# Shaping a nanobody against a P-II-like helical surface

How does a binder grip a surface where exposed hydrocarbon lies among charged and polar groups? It must cover the greasy patches without stranding a charge away from water. Our target, bacterial putative nitrogen regulatory protein P-II glnB-like protein 1, poses this problem at a largely helical site.

Target sequence: MKMIQAIVRPEKANDVVLSLEKTGILALTRMDVMGHGRQRGIHVGTIHYAEIAKVFFMIVVENHDMDRAVNAIRIAACTGNPGDGKIFVSSLLESRTIRESGKSVASQKITDHESTPLSGKGV

Starting nanobody: QVQLQESGGGLVQPGGSLRLSCAASGRTISTDDGSWFRQAPGKEREFVAVAFAIGGTTFYADSVQGRFTVSRDDAKNTVYLQMNSLKPEDTAVYYCAIFPSGSGGRFIEYWGQGTQVTVSS

The predicted pose of the binder on its target:
């Protein structure tokens, strides 16, 4: 599994959610954050404080969904201008549902789900 | 060298239609997401539409939903944007952008040079 963390412009956040939904990615967490920008107040008088509002997304996906999720975010969030944000991708060792019950597992068979690989053929 | 060439732009009256084409060379784009962006004078570039490579899924900006249709022809290595019911606010330079899948986590993208669309009476 992969953890995707994305910092995007607030005005793009809803488009990111909709883009991800169109690719079948429905589970996400978002929060409002403040980032430090590059512009620092250096003048006496009007001091420009450079905290910049952003939206943070946390998304857990299966490995085969990683590129689709990353591209859905990039497409929806990109303007090509400074301040578009950043995407971090990391490997996730384990995810557990807090409500999970440890009942019997006798008939449960865990198999890797394998979709048609996108990396099969092409350029 | 990967290159994207947009075509099909021009001057059209309000309510008219245009079809933009984006022909790719140097890379087969059948597994890539093909998208359209636009930039009006004095404004930031904005998303218009995307044709995702898998599942035939599409996604549109609210401002063009129901009027524009993005599609792809993988045999011609081309992405299209059919623009119907054009409005003056659709006036912009339209850019094709290709977002590769299977890049192993690299954030690679390709951009065309843009084609002008002008909607004026």
């Amino acid at each position: 599994m992969k953890m995707i963390q994305a910092i995007v412009r607030p005005e793009k956040a809803n488009d990111v959610v909709l883009s991800l939904e169109k690719t079948g990615i429905l589970a996400l967490t978002r929060m409002d954050v403040m980032g430090h920008g590059r512009q620092r107040g250096i003048h006496v008088g009007t001091i420009h404080y450079a905290e910049i509002a952003k939206v943070f997304f946390m998304i857990v996906v299966e490995n085969h969904d990683m590129d689709r999720a990353v591209n859905a975010i990039r497409i929806a969030a990109c303007t090509g201008n400074p301040g578009d944000g950043k995407i971090f991708v990391s490997s996730l060792l384990e995810s557990r549902t807090i409500r999970e019950s440890g009942k019997s597992v006798a008939s449960q068979k865990i198999t890797d789900h394998e979709s048609t690989p996108l990396s099969g053929k092409g350029v | 060298q990967v290159q994207l060439q947009e075509s099909g732009g021009g001057l059209v009256q309000p309510g008219g239609s245009l079809r933009l084409s984006c022909a790719a060379s140097g890379r087969t784009i059948s597994t890539d997401d093909g998208s359209w962006f636009r930039q009006a004078p004095g404004k930031e570039r904005e998303f218009v539409a995307v044709a995702f490579a898998i599942g035939g899924t599409t996604f549109y900006a609210d401002s063009v939903q129901g009027r524009f249709t993005v599609s792809r022809d993988d045999a011609k290595n081309t992405v299209y944007l059919q623009m119907n019911s054009l409005k003056p606010e659709d006036t912009a330079v339209y850019y094709c952008a290709i977002f590769p899948s299977g890049s192993g986590g690299r954030f690679i993208e390709y951009w065309g040079q843009g084609t002008q669309v002008t909607v004026s009476s």

All structures and binding outcomes here are computational estimates, and none has been measured. Numbering is sequential along each chain, rather than by an antibody scheme. Replacements are always in the nanobody, and each mutant is compared with the parent sequence, the best design so far.

## CDR3 and the helix bearing Asp67

The first mutant combines Ser35→Asn and Gly102→Pro. Ser35 has no stable target contact, while the Gly102 backbone hydrogen-bonds to target Asp67. Predicted affinity falls sharply, and no reliable binding geometry emerges. Proline may constrain the loop unfavorably, although Asn35 could also be responsible.

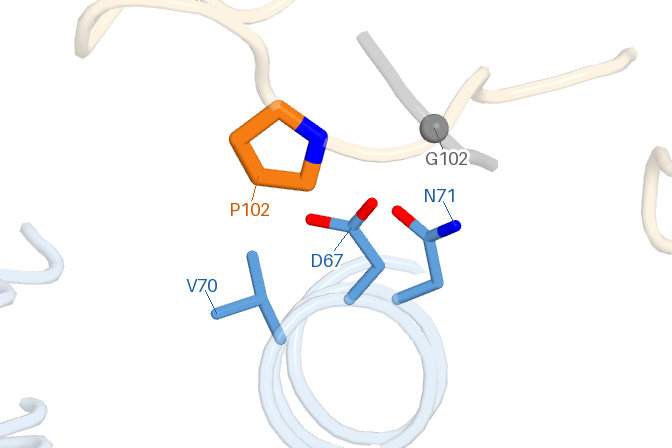
Gly102→Pro, overlaid on the parent pose near target Asp67, Val70 and Asn71, with old side chains gray, new ones orange and target residues blue. The close-ups each come from a single predicted structure, whose polar contacts are dashed; the description keeps to bonds found in a majority of the models.

Next come Phe107→Trp and Ile108→Pro. Phe107 rests against target Val70, Arg74 and Ile87, and Ile108 grazes Arg74. The modelled interface improves, and both replacements enter the parent sequence. Trp107 trades Ile87 for Met66 and Val89, and hydrogen-bonds to Asp67 and, through a backbone interaction, to Arg74. Indole probably suits this mixed patch by pairing a broad nonpolar face with an NH donor. Pro108 still only grazes Arg74, but may stiffen the loop.

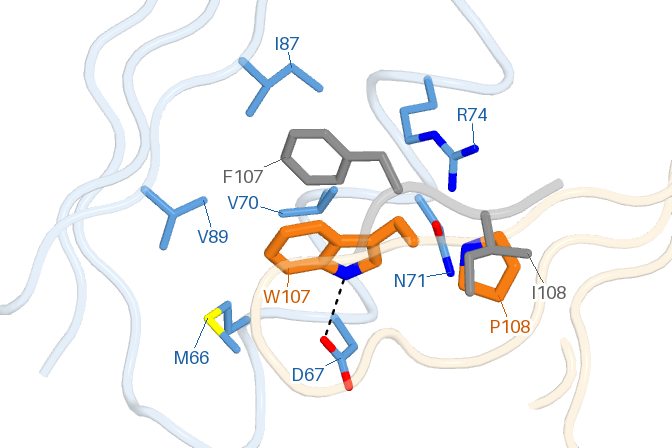
Phe107→Trp and Ile108→Pro beside target Met66, Asp67, Val70, Arg74 and Val89.

## The aromatic residues of CDR2 and CDR3

Consider Phe52→Tyr, Pro100→Asn, Trp107→Ile and Glu109→Arg together. Phe52 touches target Lys22, Thr23 and Ala72, Pro100 makes a backbone hydrogen bond to Asn71, Trp107 spans its mixed patch, and Glu109 forms a salt bridge with Arg74. This mutant is predicted to bind far more weakly, with no trustworthy pose. Placing a positive charge opposite Arg74 is one plausible cause.

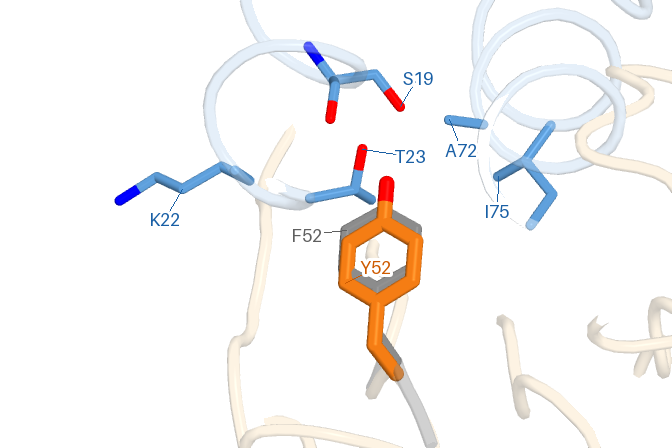
Phe52→Tyr on the parent pose, near target Lys22, Thr23 and Ala72.

Another mutant carries Val50→Thr, Phe59→Trp, Phe99→Trp and Gly102→Glu. Val50 touches target Ile75, Phe59 lies along Asp15, Leu18, Ser19 and Lys22, Phe99 covers Asn71, Arg74 and Ile75, and Gly102 bonds to Asp67. The modelled interface deteriorates badly, leaving the pose uncertain. A hydroxyl beside Ile75 or a carboxylate beside Asp67 could be costly, but no single replacement can be blamed.

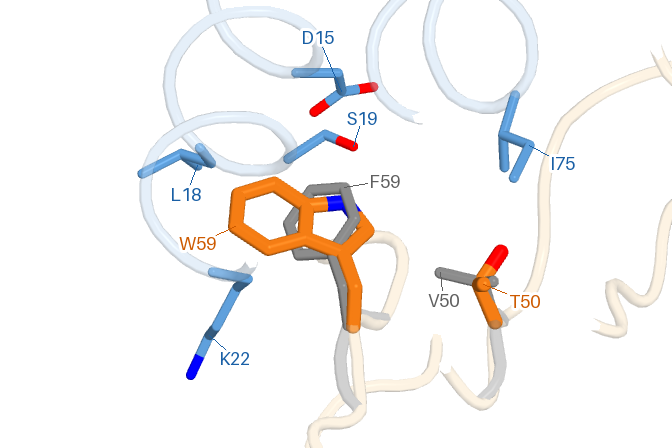
Phe59→Trp and Val50→Thr on the parent pose, with target Asp15, Leu18, Lys22 and Ile75.

Now take Ser35→Leu, Phe59→His, Phe99→Arg and Gly102→Leu. Ser35 brushes target Ile75 in this parent, and the other residues sit as just described. The combination is predicted to be strongly deleterious, and it cannot be placed reliably. Arg99 would bring a charge to nonpolar Ile75 and positive Arg74, probably a poor match to both.

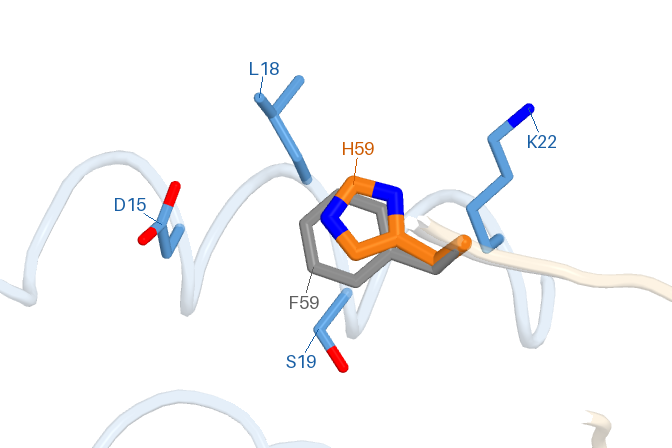
Phe59→His on the parent pose, facing target Asp15, Leu18, Ser19 and Lys22.

Phe59→Tyr and Gly102→Arg alter the ring over target Leu18 and the residue bonded to Asp67. The modelled interaction gets much weaker, without a dependable pose. Arginine might seem a natural partner for aspartate, but opposite charges help only when geometry lets them meet. The contacts do not reveal which replacement is at fault.

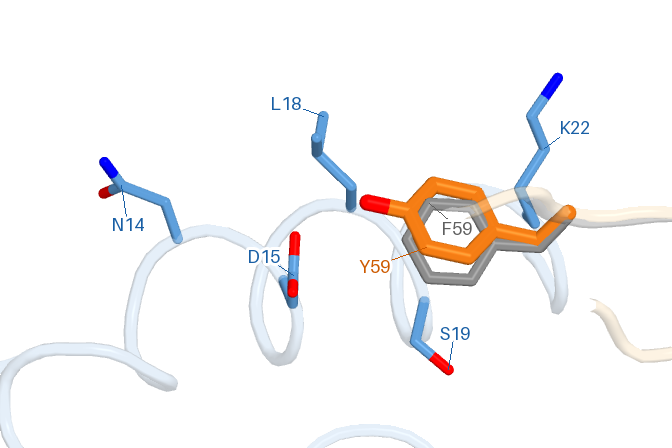
Phe59→Tyr on the parent pose, near target Asp15, Leu18, Ser19 and Lys22.

Phe52→Tyr returns with Phe99→Leu, changing the rings that touch target Thr23 and Ile75, respectively. Predicted affinity drops steeply, and the binding mode is unresolved. The added hydroxyl may lack room, or leucine may cover too little of the helix.

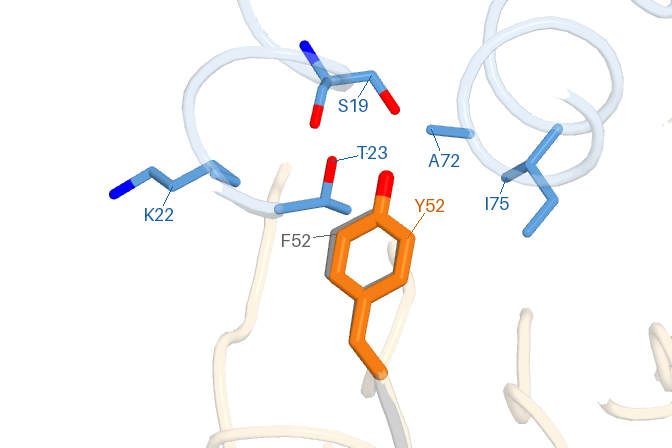
Phe52→Tyr on the parent pose, among target Ser19, Lys22, Thr23 and Ala72.

The next pair is Ile54→Tyr and Phe59→Trp. Ile54 touches target Arg68, and Phe59 lies along the helix from Asp15 to Lys22. This mutant is predicted to bind more tightly and becomes the parent sequence. Tyr54 adds Thr23, while Trp59 keeps the old contacts and reaches Ala76 on the neighboring helix. Wider coverage is the likely benefit. Notice that Trp59 also appeared in an earlier, weaker mutant, where its companions probably caused the loss.

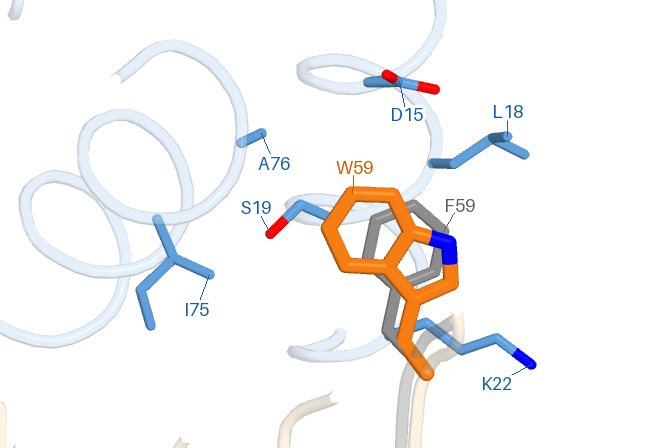
Phe59→Trp beside target Asp15, Leu18, Ser19, Lys22 and Ala76.

## The CDR3 loop around Asp67 and Arg74

We turn to Trp59→Asn, Gly104→His, Trp107→Met and Pro108→Asp. Both tryptophans cover broad target patches, Gly104 has no lasting contact, and Pro108 skims Arg74. The modelled interface deteriorates severely, and no credible pose remains. Losing both large rings probably removes too much buried surface.

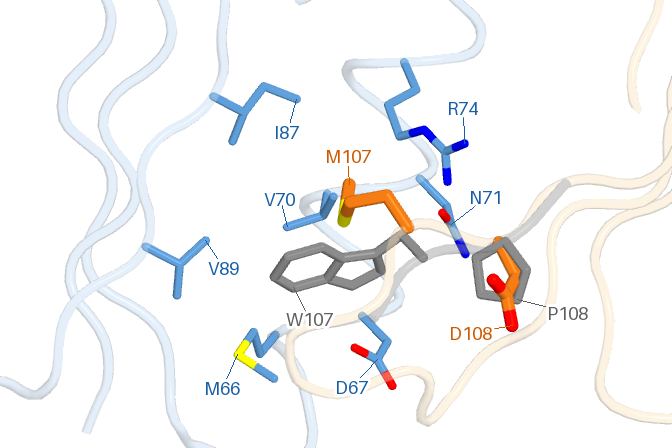
Trp107→Met and Pro108→Asp on the parent pose, near target Asp67, Val70, Arg74 and Val89.

Tyr54→Gly, Ser101→Lys, Gly102→Leu and Trp107→Tyr are made together. Tyr54 touches target Thr23 and Arg68, while the other three all engage Asp67. The set is predicted to be beneficial, and all four are carried forward.

Tyr107 covers less of the target but preserves the hydrogen bonds to Asp67 and Arg74. Lys101 lies against Asp67 and may add electrostatic attraction, although no salt bridge is modelled. Leu102 gives up the backbone bond and only brushes Met66 and Asp67, so that bond appears dispensable. Gly54 loses contact, and Phe52 leaves Lys22. With so many contacts lost, the source of the gain is unclear.

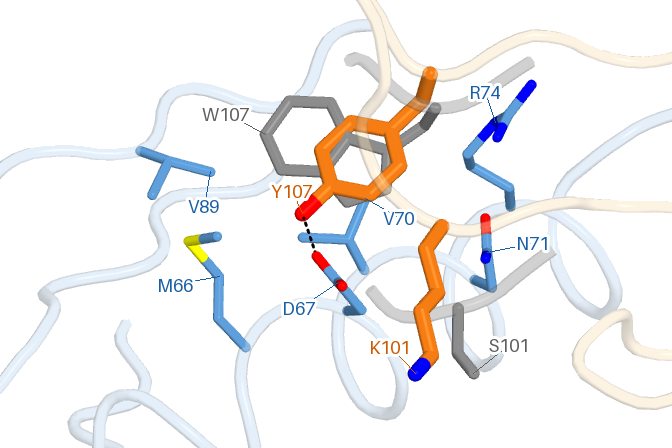
Trp107→Tyr and Ser101→Lys near target Asp67, Val70, Asn71 and Arg74.

The following mutant has Val50→Ile, Leu102→Glu, Pro108→Asp and Glu109→Val. Val50 touches target Ile75, and Leu102 lies near Asp67. Pro108 now makes a backbone hydrogen bond to Arg74, the salt-bridge partner of Glu109. Predicted affinity falls a long way, with no reliable placement. Losing the salt bridge and putting an acid near Asp67 are both reasonable suspects.

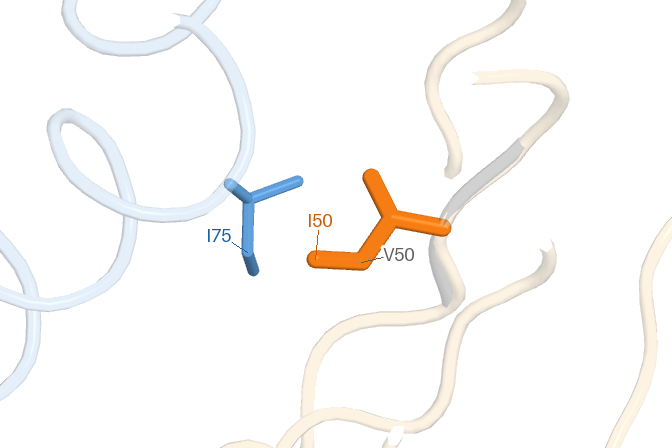
Val50→Ile on the parent pose, next to target Ile75.

Phe99→Gly, Lys101→Asn, Leu102→Phe and Tyr107→Ile affect residues that together follow the target helix from Met66 to Ile75. The modelled interaction gets far weaker, and the pose becomes indeterminate. Glycine presumably leaves a gap over Ile75, and isoleucine has no side-chain donor for Asp67.

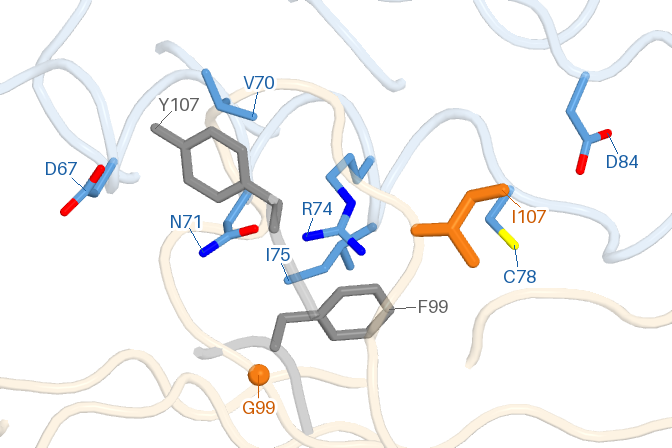
Tyr107→Ile and Phe99→Gly on the parent pose, with target Asp67, Asn71, Arg74 and Ile75.

## Ile75 and the rim of the site

Consider Val50→Leu, Thr57→Asp, Lys101→Tyr and Tyr107→Trp. Val50 touches target Ile75, Thr57 touches Lys22, and Lys101 and Tyr107 both meet Asp67. The mutant is predicted to bind much more weakly. Leu50 still touches Ile75, Asp57 forms a salt bridge with Arg68, and Tyr101 meets Asp67 and Asn71. Trp107, however, lacks the Asp67 hydrogen bond it made in earlier parents. Nanobody Asp33, Glu44 and Trp59 also lose their links to Ile75, Asn81 and Asp15, respectively. The binder seems to shift, at a cost the new salt bridge does not repay.

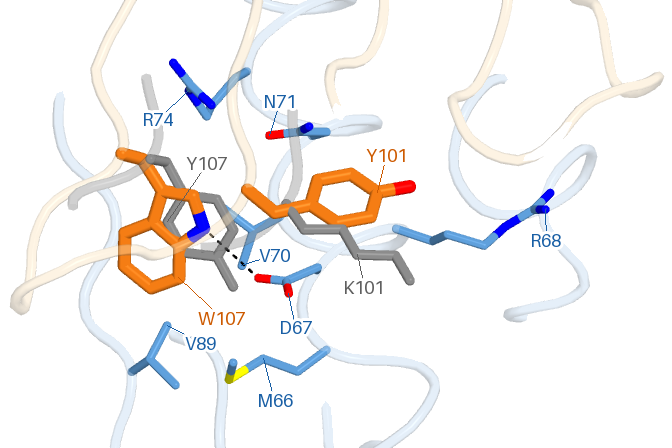
Tyr107→Trp and Lys101→Tyr near target Asp67, Val70, Asn71 and Arg74.

Gly54→Tyr and Arg106→Lys change two residues without persistent target contacts. The pair is predicted to be neutral, and the parent sequence stays. Tyr54 regains Thr23 and Arg68, while Lys106 makes no stable contact. These contacts apparently add little, which suggests that Trp59 supplied more of the earlier gain it shared with Tyr54.

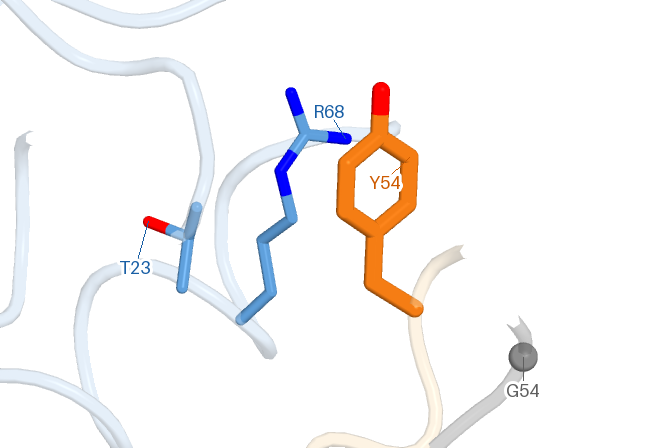
Gly54→Tyr beside target Thr23 and Arg68.

Asp33→Asn and Phe99→Arg both alter residues that touch target Ile75. The modelled interface deteriorates greatly, with no convincing pose. Arg99 is the likelier cause, since it replaces a nonpolar ring with a charge next to Arg74, but Asn33 is not tested separately.

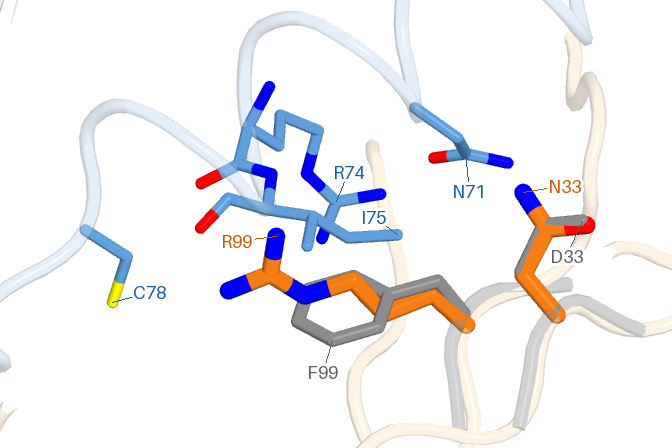
Phe99→Arg and Asp33→Asn on the parent pose, near target Asn71, Arg74 and Ile75.

## The whole interface

The best design comes from the tenth mutant. It differs from the start by Ile54→Gly, Phe59→Trp, Ser101→Lys, Gly102→Leu, Phe107→Tyr and Ile108→Pro. It is predicted to bind far more tightly than the start, with moderate confidence in the modelled interface.

Final nanobody: QVQLQESGGGLVQPGGSLRLSCAASGRTISTDDGSWFRQAPGKEREFVAVAFAGGGTTWYADSVQGRFTVSRDDAKNTVYLQMNSLKPEDTAVYYCAIFPKLSGGRYPEYWGQGTQVTVSS

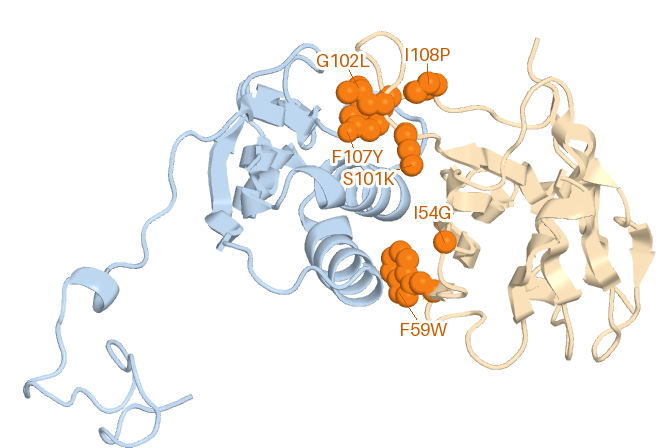
The final complex, with the target pale blue, the nanobody pale orange and side chains that differ from the start as orange spheres.

The predictions favor a largely nonpolar cover for target Ile75, built from nanobody Phe37, Phe47, Val50 and Phe99. Every mutant that replaces Val50 or Phe99 is predicted to be much weaker. They also favor tryptophan at 59 to span both helices, and an aromatic hydrogen-bond donor at 107 to meet Val70 and Asp67. Polar anchors complete the site: backbone bonds to target Asn71 and Arg74, and the Glu109 salt bridge to Arg74. Position 54 appears tolerant.

The predictions argue against like charges facing Asp67 or Arg74, nonaromatic residues at 99 or 107, small polar residues at 59, and tyrosine at 52. Because every mutant combines replacements, these preferences remain inferences about individual positions.